The starting design was a 66-residue minibinder with two helices, modeled against a DUF177 domain-containing protein from Actinomycetota.

Target sequence: MMSSPQTRALRINMVELLRHPGRGRTIEQEISAEDLGCQLGPGQFEIAGNVVVGVTAVAATDDIAVSGLVAIPWSGECRRCLKAISGVRNVDFDERFAPARDRDRLSSVDSELSLVEGDQIDLVEPIRETVMIETPTSVLCSDGCKGICDVCGVDRNEASCECVVVVRDERWAALDDLQLDD

Starting binder: MKKKKYKKKAKKLERKLKFALIKIIIYYNKYKKNHSKTHKKYLKYYIEQFIEYLKKYIFVMEKLAA

The two are predicted to dock like this:
Amino acid sequence: MMSSPQTRALRINMVELLRHPGRGRTIEQEISAEDLGCQLGPGQFEIAGNVVVGVTAVAATDDIAVSGLVAIPWSGECRRCLKAISGVRNVDFDERFAPARDRDRLSSVDSELSLVEGDQIDLVEPIRETVMIETPTSVLCSDGCKGICDVCGVDRNEASCECVVVVRDERWAALDDLQLDD
Amino acid sequence: MKKKKYKKKAKKLERKLKFALIKIIIYYNKYKKNHSKTHKKYLKYYIEQFIEYLKKYIFVMEKLAA
Repeated sequence: MMSSPQTRALRINMVELLRHPGRGRTIEQEISAEDLGCQLGPGQFEIAGNVVVGVTAVAATDDIAVSGLVAIPWSGECRRCLKAISGVRNVDFDERFAPARDRDRLSSVDSELSLVEGDQIDLVEPIRETVMIETPTSVLCSDGCKGICDVCGVDRNEASCECVVVVRDERWAALDDLQLDD
Repeated sequence: MKKKKYKKKAKKLERKLKFALIKIIIYYNKYKKNHSKTHKKYLKYYIEQFIEYLKKYIFVMEKLAA
């Protein structure tokens, strides 16, 4: 990843933080899907603008905790009525880092630490992972969306119809209720 | 290590892939019989759903293999 102002803003001086345990370093940054390396391409769902990062890094004795929020703007289609919708997915960010030189001392204590080989924590990859996993895939325009009539194609949220509903296999009728948001 | 988290996510994605595939089959058969524009819209939607879940699944499986 070529260094850009957006990606440079997501680097934290780990050595400086460890010198001042308890002092917070807050990062507020917008970053494009392209700079994160997570363009999803055209299709049903996509990242619909810059990802917004708001995190605070705080050093303890042996490690650094970075916590906050990653806001993912998205666009897609309602799974029932198929109309275009958009929103923002807010995801808790919670990552811990330690110097790689402390590997032997720390690895038996906490297997969830991310080891840092140099002097700086780079948040781009953890944020990219968060975005790749947490961007929504299945959404509703509202919890009560009635969908489209299978027979005539009318949007049942806006109109009604007299079409006869044929229920031939009840096993499949429940599938719409089983698909959950991400 | 985040492997426990990714294992849970992989299992959830497997269920979502199966769900999307079943929906593809259902709407393909309905569209084939009736040539309904509504069934074609849902068929396209669930094909795209399957692709999106598959992209996530591949990403998660690569993290588990690392």

The binder's first helix laid Phe19, Ile22 and Ile26 against a target helix bearing Trp172 and Leu175. Its second helix ran from the target's loops around Arg79 and Ile148, past Gln44 and Thr137, to an acidic helix carrying Glu129 and Ile133. All structures and binding effects described here were computed, and none was measured.

The first round introduced Glu48→Leu, replacing a residue that lay against the target's Gln44, near the like charge of Glu77. Modeling suggested that the binder kept about the same affinity. Leucine contacted the target's Gly43 and Gln44, but removing the possible repulsion apparently mattered little. The starting design remained the parent sequence, the best so far and the base for the next mutation.

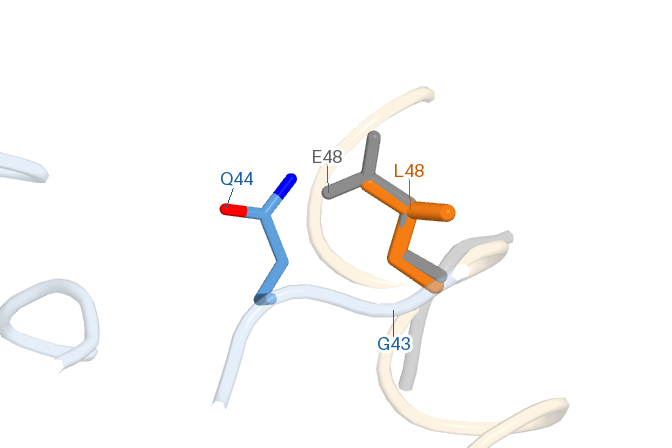
Glu48→Leu beside the target's Gly43 and Gln44, with the old side chain gray, the new one orange and target residues blue. The close-ups each come from a single predicted structure, whose polar contacts are dashed; a bond that most other predictions lack is treated as absent in the text.

Round 2 tested Phe59→Tyr, where the ring rested on the target's Glu129, Met132 and Ile133. The change decreased predicted affinity and was dropped. Tyrosine kept those partners, while the target's Ile133 gained contact with binder Val60 and lost it with binder Tyr6. The hydroxyl may have unsettled neighboring packing, though the contacts gave no clear explanation.

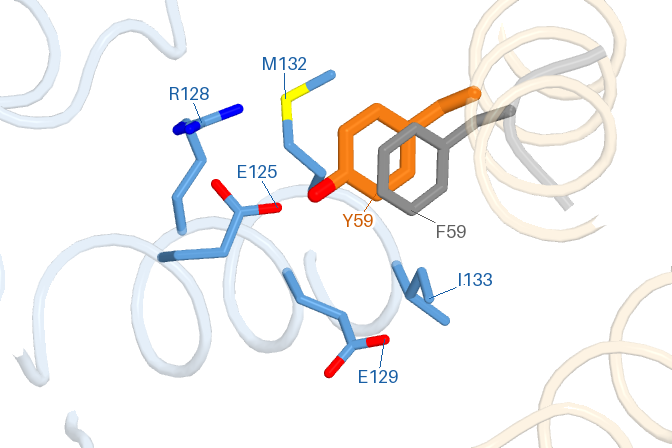
Phe59→Tyr with the target's Glu129, Met132 and Ile133.

Round 3 combined Ile26→Leu, Lys30→Asn and Tyr42→Ser. On the target, Ile26 had touched Trp172, Lys30 had paired with Asp150, and Tyr42 had packed against Leu82 and Ile148 while hydrogen-bonding to the Arg80 and Ile148 backbone. For this variant, predicted affinity fell sharply, and no reliable bound arrangement emerged. Losing an aromatic ring and a salt bridge together plausibly undermined this end of the interface.

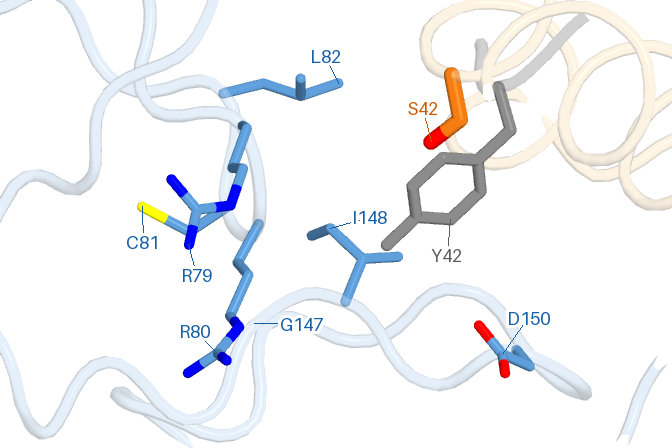
Tyr42→Ser near the target's Arg80, Leu82 and Ile148.

Round 4 joined Glu48→Leu with Gln49→Glu and Glu52→Gln. Glu48 had lain against the target's Gln44, Gln49 had hydrogen-bonded to Gln44 and the Thr137 backbone, and Glu52 had only grazed Phe45 and Thr137. Against the parent sequence, the trio was predicted to win on binding, and it became the new parent. Glu49 hydrogen-bonded to the target's Ser138, and Gln52 fitted against Gly43 and Thr137 while bonding to the Phe45 backbone. Since Leu48 alone had been neutral, the gain probably involved the relocated charge and amide.

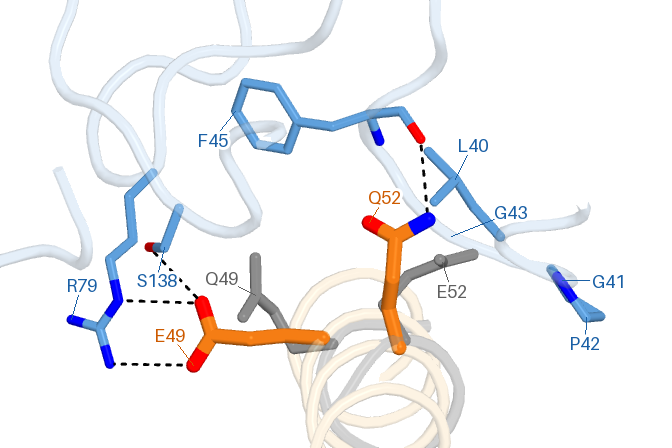
Glu52→Gln and Gln49→Glu near the target's Gly43, Phe45, Arg79 and Ser138.

Round 5 brought Phe19→Tyr, Lys30→Arg and Phe59→Pro. Phe19 had covered the target's Leu175 and Leu178, Lys30 had paired with Asp150, and Phe59 had covered Met132 and Ile133. According to the structural model, binding decreased greatly, and the binder could not be placed with confidence. Proline was the likeliest culprit, because it removes the ring and disrupts helical hydrogen bonding, but it was not tested alone.

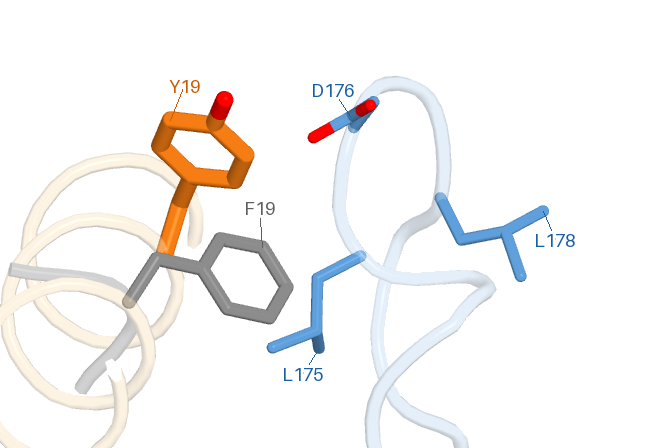
Phe19→Tyr near the target's Leu175, Asp176 and Leu178.

In round 6, Phe19→Ile replaced the ring lying on the target's Leu175 and Leu178. Modeling suggested that affinity was essentially retained, and the parent sequence stayed. Isoleucine shifted onto the target's Leu178 and Leu180, so this leucine-rich patch seemed to accept aliphatic and aromatic partners alike.

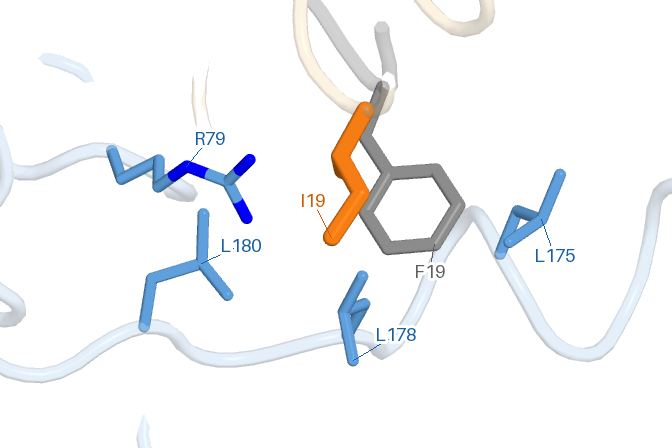
Phe19→Ile with the target's Leu175, Leu178 and Leu180.

Round 7 tested Tyr45→Phe. The tyrosine had nestled among the target's Gln44, Glu77, Cys78, Arg79 and Leu82, hydrogen-bonding to the backbone of Glu77 and Arg79. The mutation lowered predicted affinity. Phenylalanine kept the packing but not the hydrogen bonds, suggesting that the hydroxyl helped secure the ring.

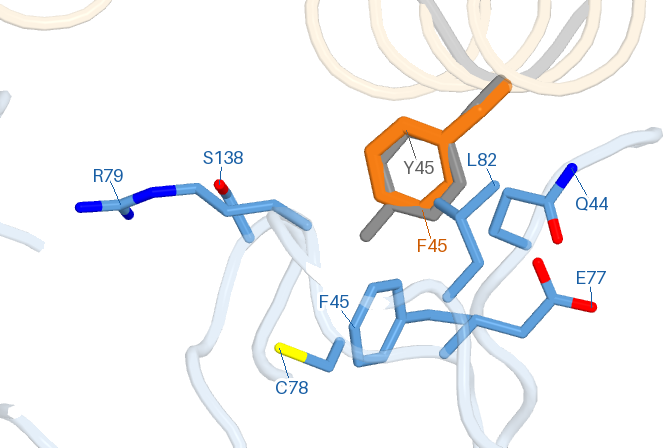
Tyr45→Phe among the target's Gln44, Glu77, Arg79 and Leu82.

Round 8 made Glu49→Ile, at a residue hydrogen-bonded to the target's Ser138. Relative to the parent sequence, computed affinity fell. Isoleucine leaned on the target's Gln44 and Thr137, and the binder's Tyr45 lost its hold on Glu77 and Cys78. Nonpolar contact was apparently a poor substitute for a carboxylate in these polar surroundings.

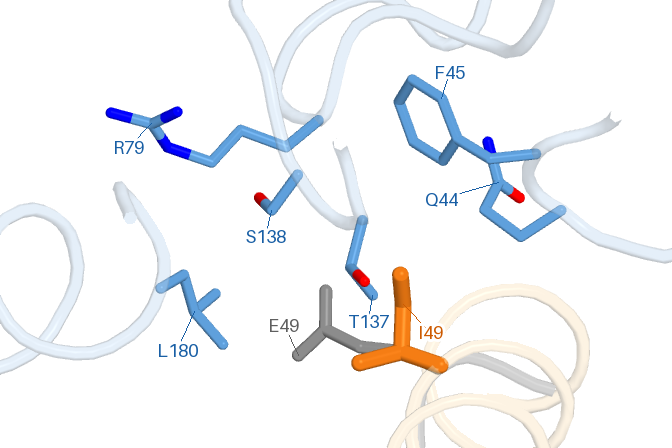
Glu49→Ile near the target's Gln44, Arg79, Thr137 and Ser138.

Round 9 applied Tyr45→Leu to the ring that lay along the target's Glu77 to Arg79 and bonded to its backbone. The variant was predicted to lose to the parent sequence on binding. Leucine still reached the target's Gln44, Arg79 and Leu82, but missed Glu77 and Cys78 and made no hydrogen bonds. Hydrophobicity alone again seemed insufficient.

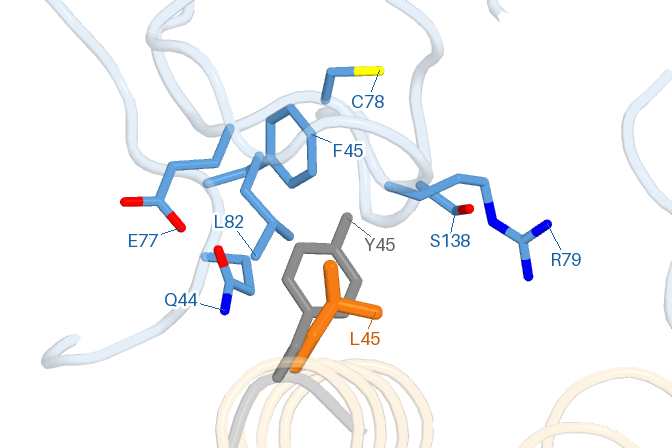
Tyr45→Leu among the target's Gln44, Glu77, Arg79 and Leu82.

Round 10 combined Lys16→Trp, Ile26→Met and Lys44→Thr. The old residues had met the target at Leu180 and Asp181, at Trp172, and faintly at Gln44, respectively. In the structural model, binding decreased. Trp16 added contact with the target's Ser138 and a bond to the Asp181 backbone, but neither Met26 nor Thr44 engaged steadily. Losses at Trp172 and elsewhere may have outweighed the larger ring's contribution.

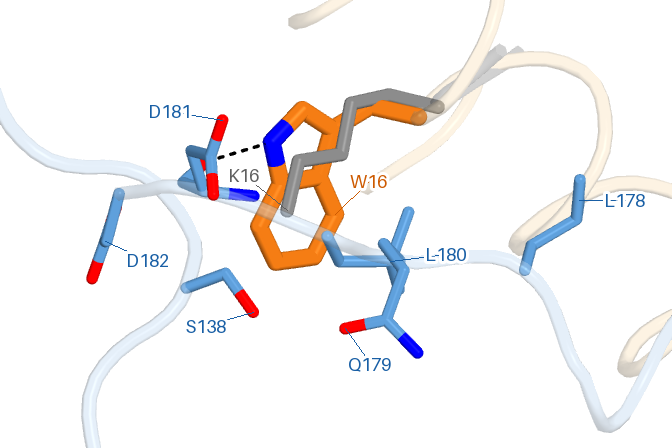
Lys16→Trp near the target's Ser138, Leu180 and Asp181.

Round 11 introduced Ile22→Phe, Tyr42→Arg and Tyr53→Phe. Ile22 had touched the target's Trp172 and Leu175, Tyr42 had bridged Arg80, Leu82 and Ile148, and Tyr53 had rested on Thr137. Modeling suggested that the binder lost affinity. Arg42 kept the backbone hydrogen bonds and paired with the target's Asp150 but left Leu82, while Phe53 extended to Ser138. Phe22 scarcely reached Trp172, and the binder's Ile26 lost it, so the new salt bridge may have failed to repay lost hydrophobic packing.

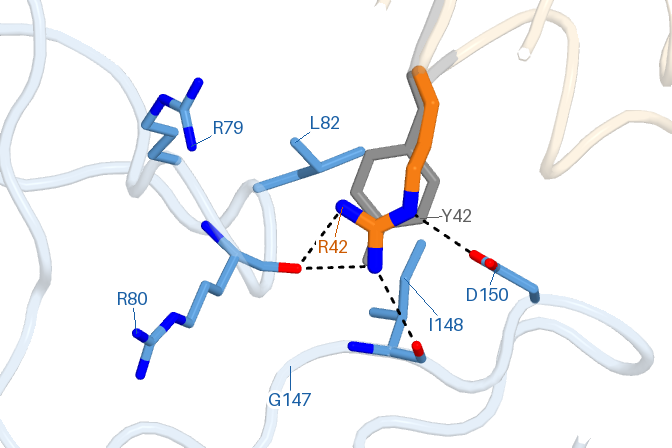
Tyr42→Arg near the target's Arg80, Leu82, Ile148 and Asp150.

Round 12 made Ile22→Tyr, Ile26→Leu and Tyr46→Gln. Both isoleucines had contacted the target's Trp172, Ile22 also Leu175, and Tyr46 had leaned on Arg79. Together the changes decreased predicted affinity. Tyr22 kept its partners, but Leu26 made no lasting contact and Gln46 only brushed the target's Arg79. Either loss could have been responsible.

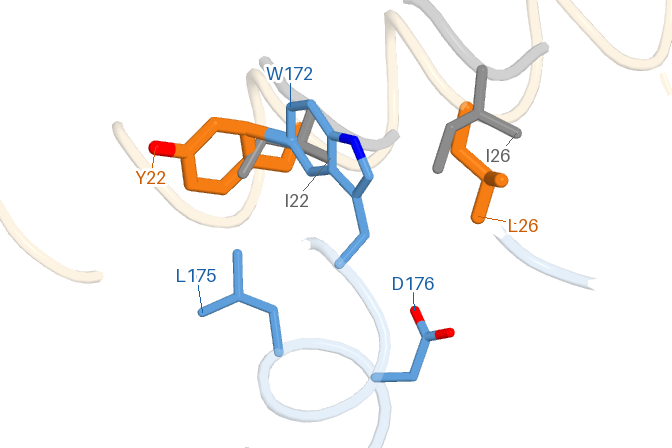
Ile22→Tyr and Ile26→Leu near the target's Trp172 and Leu175.

Round 13 tested Gln52→Glu, where the amide sat against the target's Gly43 and Thr137 and bonded to the Phe45 backbone. For this reversion, predicted affinity fell. Glutamate bonded to the backbone of the target's Gln44 and Phe45 but lost the packing. A neutral amide, which both donates and accepts hydrogen bonds and is cheaper to bury, probably suited this loop better.

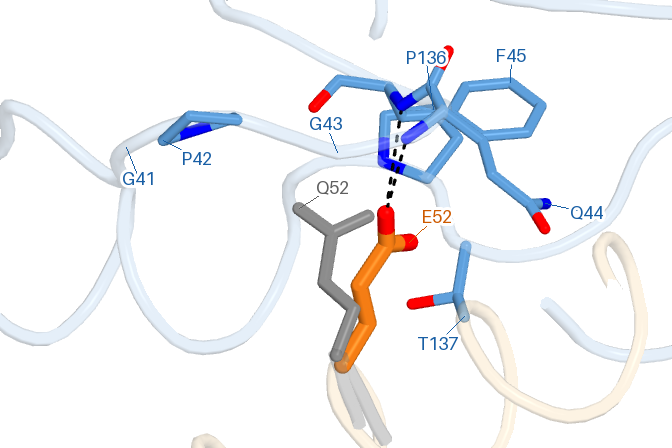
Gln52→Glu beside the target's Gly43, Gln44, Phe45 and Thr137.

Round 14 made Lys56→Arg. The lysine had hydrogen-bonded to the target's Thr137 and to the backbone of Ile133 and Thr135. Against the parent sequence, arginine was predicted to bind less well. It added a bond to the target's Met132 backbone but gave up Thr137, and the binder's Glu49 released Ser138. The compact ammonium group may have fitted this helix end better than a broad guanidinium.

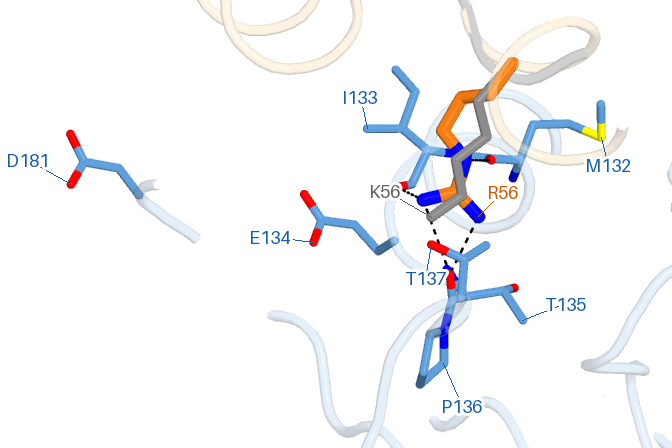
Lys56→Arg with the target's Met132, Ile133, Thr135 and Thr137.

Round 15 combined Glu49→Arg, Gln52→Asn and Lys56→Glu, at residues hydrogen-bonded respectively to the target's Ser138, its Phe45, and its Ile133, Thr135 and Thr137. According to the model, binding decreased steeply, leaving no trustworthy complex. Glu56 could not donate hydrogen bonds to backbone carbonyls, Asn52 had less reach, and Arg49 would lie near the target's Arg79. Any of these might have contributed.

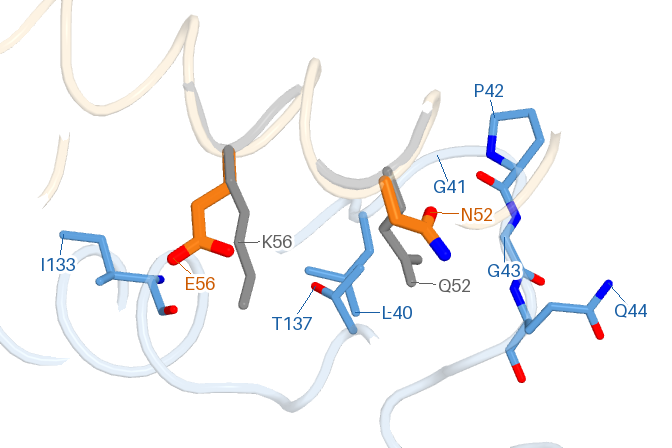
Lys56→Glu and Gln52→Asn laid onto the parent's pose, near the target's Gly43, Ile133 and Thr137.

Round 16 introduced Ile22→Asp, Ile26→Lys and Tyr45→Phe. The isoleucines had packed against the target's Trp172, and Tyr45 had bonded to the Glu77 and Arg79 backbone. Modeling suggested a loss of affinity. Asp22 kept the target's Trp172 but lost Leu175, Lys26 approached the like-charged Arg168, and Phe45 again lacked hydrogen bonds. Charges on a hydrophobic patch probably added to the cost of the missing hydroxyl.

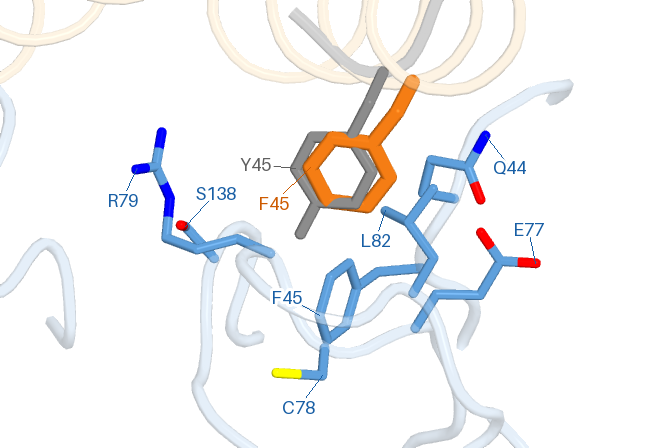
Tyr45→Phe beside the target's Glu77, Cys78, Arg79 and Leu82.

Round 17 tested Lys55→His, at a residue touching the target's Gly41. This mutation increased predicted affinity and was carried into the parent sequence. Histidine lay against the target's Leu40 and Gly41, while the binder's Gln52 gained a bond to the Gly41 backbone and contact with Pro42. A flat ring may have settled against this glycine-rich loop better than a flexible chain.

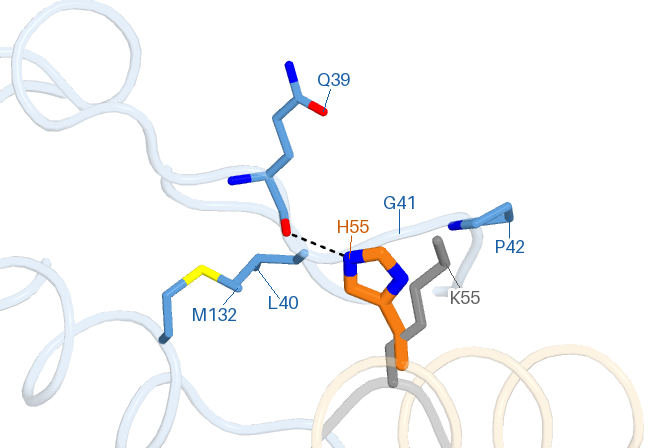
Lys55→His beside the target's Leu40, Gly41 and Pro42.

Round 18 combined Tyr6→Leu, Lys16→His and Phe59→Tyr. On the target, Tyr6 had bonded to Glu129 and touched Ile133, Lys16 had engaged Leu180 and Asp181, and Phe59 had covered Glu129, Met132 and Ile133. Predicted affinity rose, and the variant became the parent sequence. His16 and Tyr59 kept their predecessors' contacts. Leu6 hardly touched the target's Ile133, but the binder's Met1 now packed there, its backbone bonding to Glu95 and Glu129. As Tyr59 alone had been unfavorable, a smaller residue at position 6 may have accommodated it, although no variant isolated this effect.

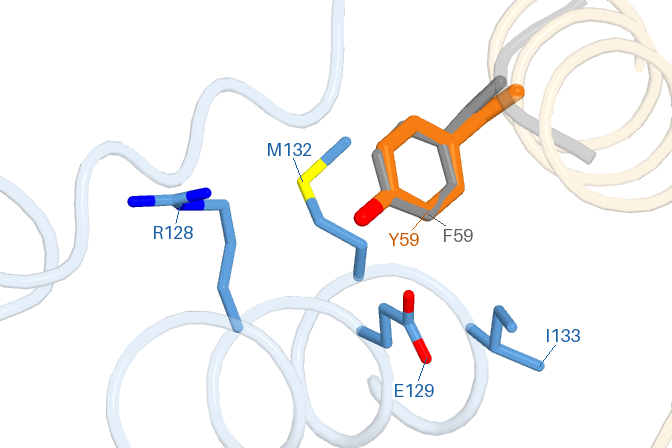
Phe59→Tyr with the target's Arg128, Glu129, Met132 and Ile133.

This last variant was the best overall, predicted to bind far better than the start through a confidently modeled interface. It carried Tyr6→Leu, Lys16→His, Glu48→Leu, Gln49→Glu, Glu52→Gln, Lys55→His and Phe59→Tyr.

Final binder: MKKKKLKKKAKKLERHLKFALIKIIIYYNKYKKNHSKTHKKYLKYYILEFIQYLHKYIYVMEKLAA

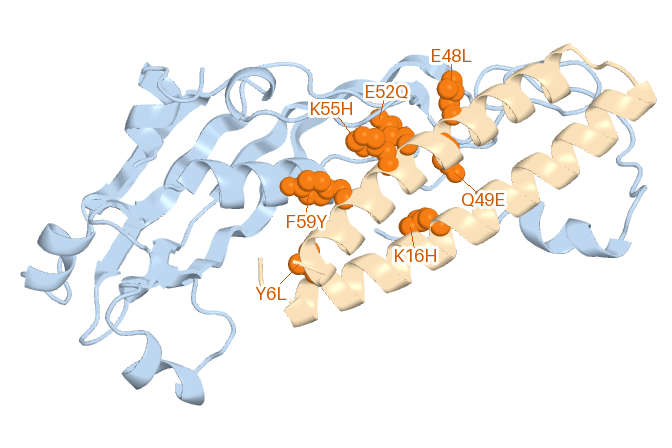
The final complex, with the target pale blue, the binder pale orange and side chains differing from the start as orange spheres.

For this target, the predictions favored a second helix able to hydrogen-bond to exposed backbone. Single mutations supported binder Tyr45 beside the target's Glu77 to Arg79, neutral Gln52 and His55 along the Leu40 to Phe45 loop, and Lys56 at Ile133 to Thr137. They also preferred glutamate to isoleucine at binder position 49, which finally paired with the target's Arg79. Position 59 suited an aromatic ring over the target's Met132 and Ile133, with tyrosine favored only alongside other changes.

Evidence from combined mutations, which was less direct, favored keeping binder Ile22 and Ile26 on the target's Trp172, Tyr42 between Leu82 and Ile148, and Lys30 opposite Asp150. Binder position 19 accepted phenylalanine or isoleucine, and position 48 glutamate or leucine. The predictions argued against removing the Tyr45 hydroxyl, placing an acid at 52 or arginine at 56, and, more tentatively, against charges on the Trp172 patch, charge reversals at 49 and 56, and proline within the second helix.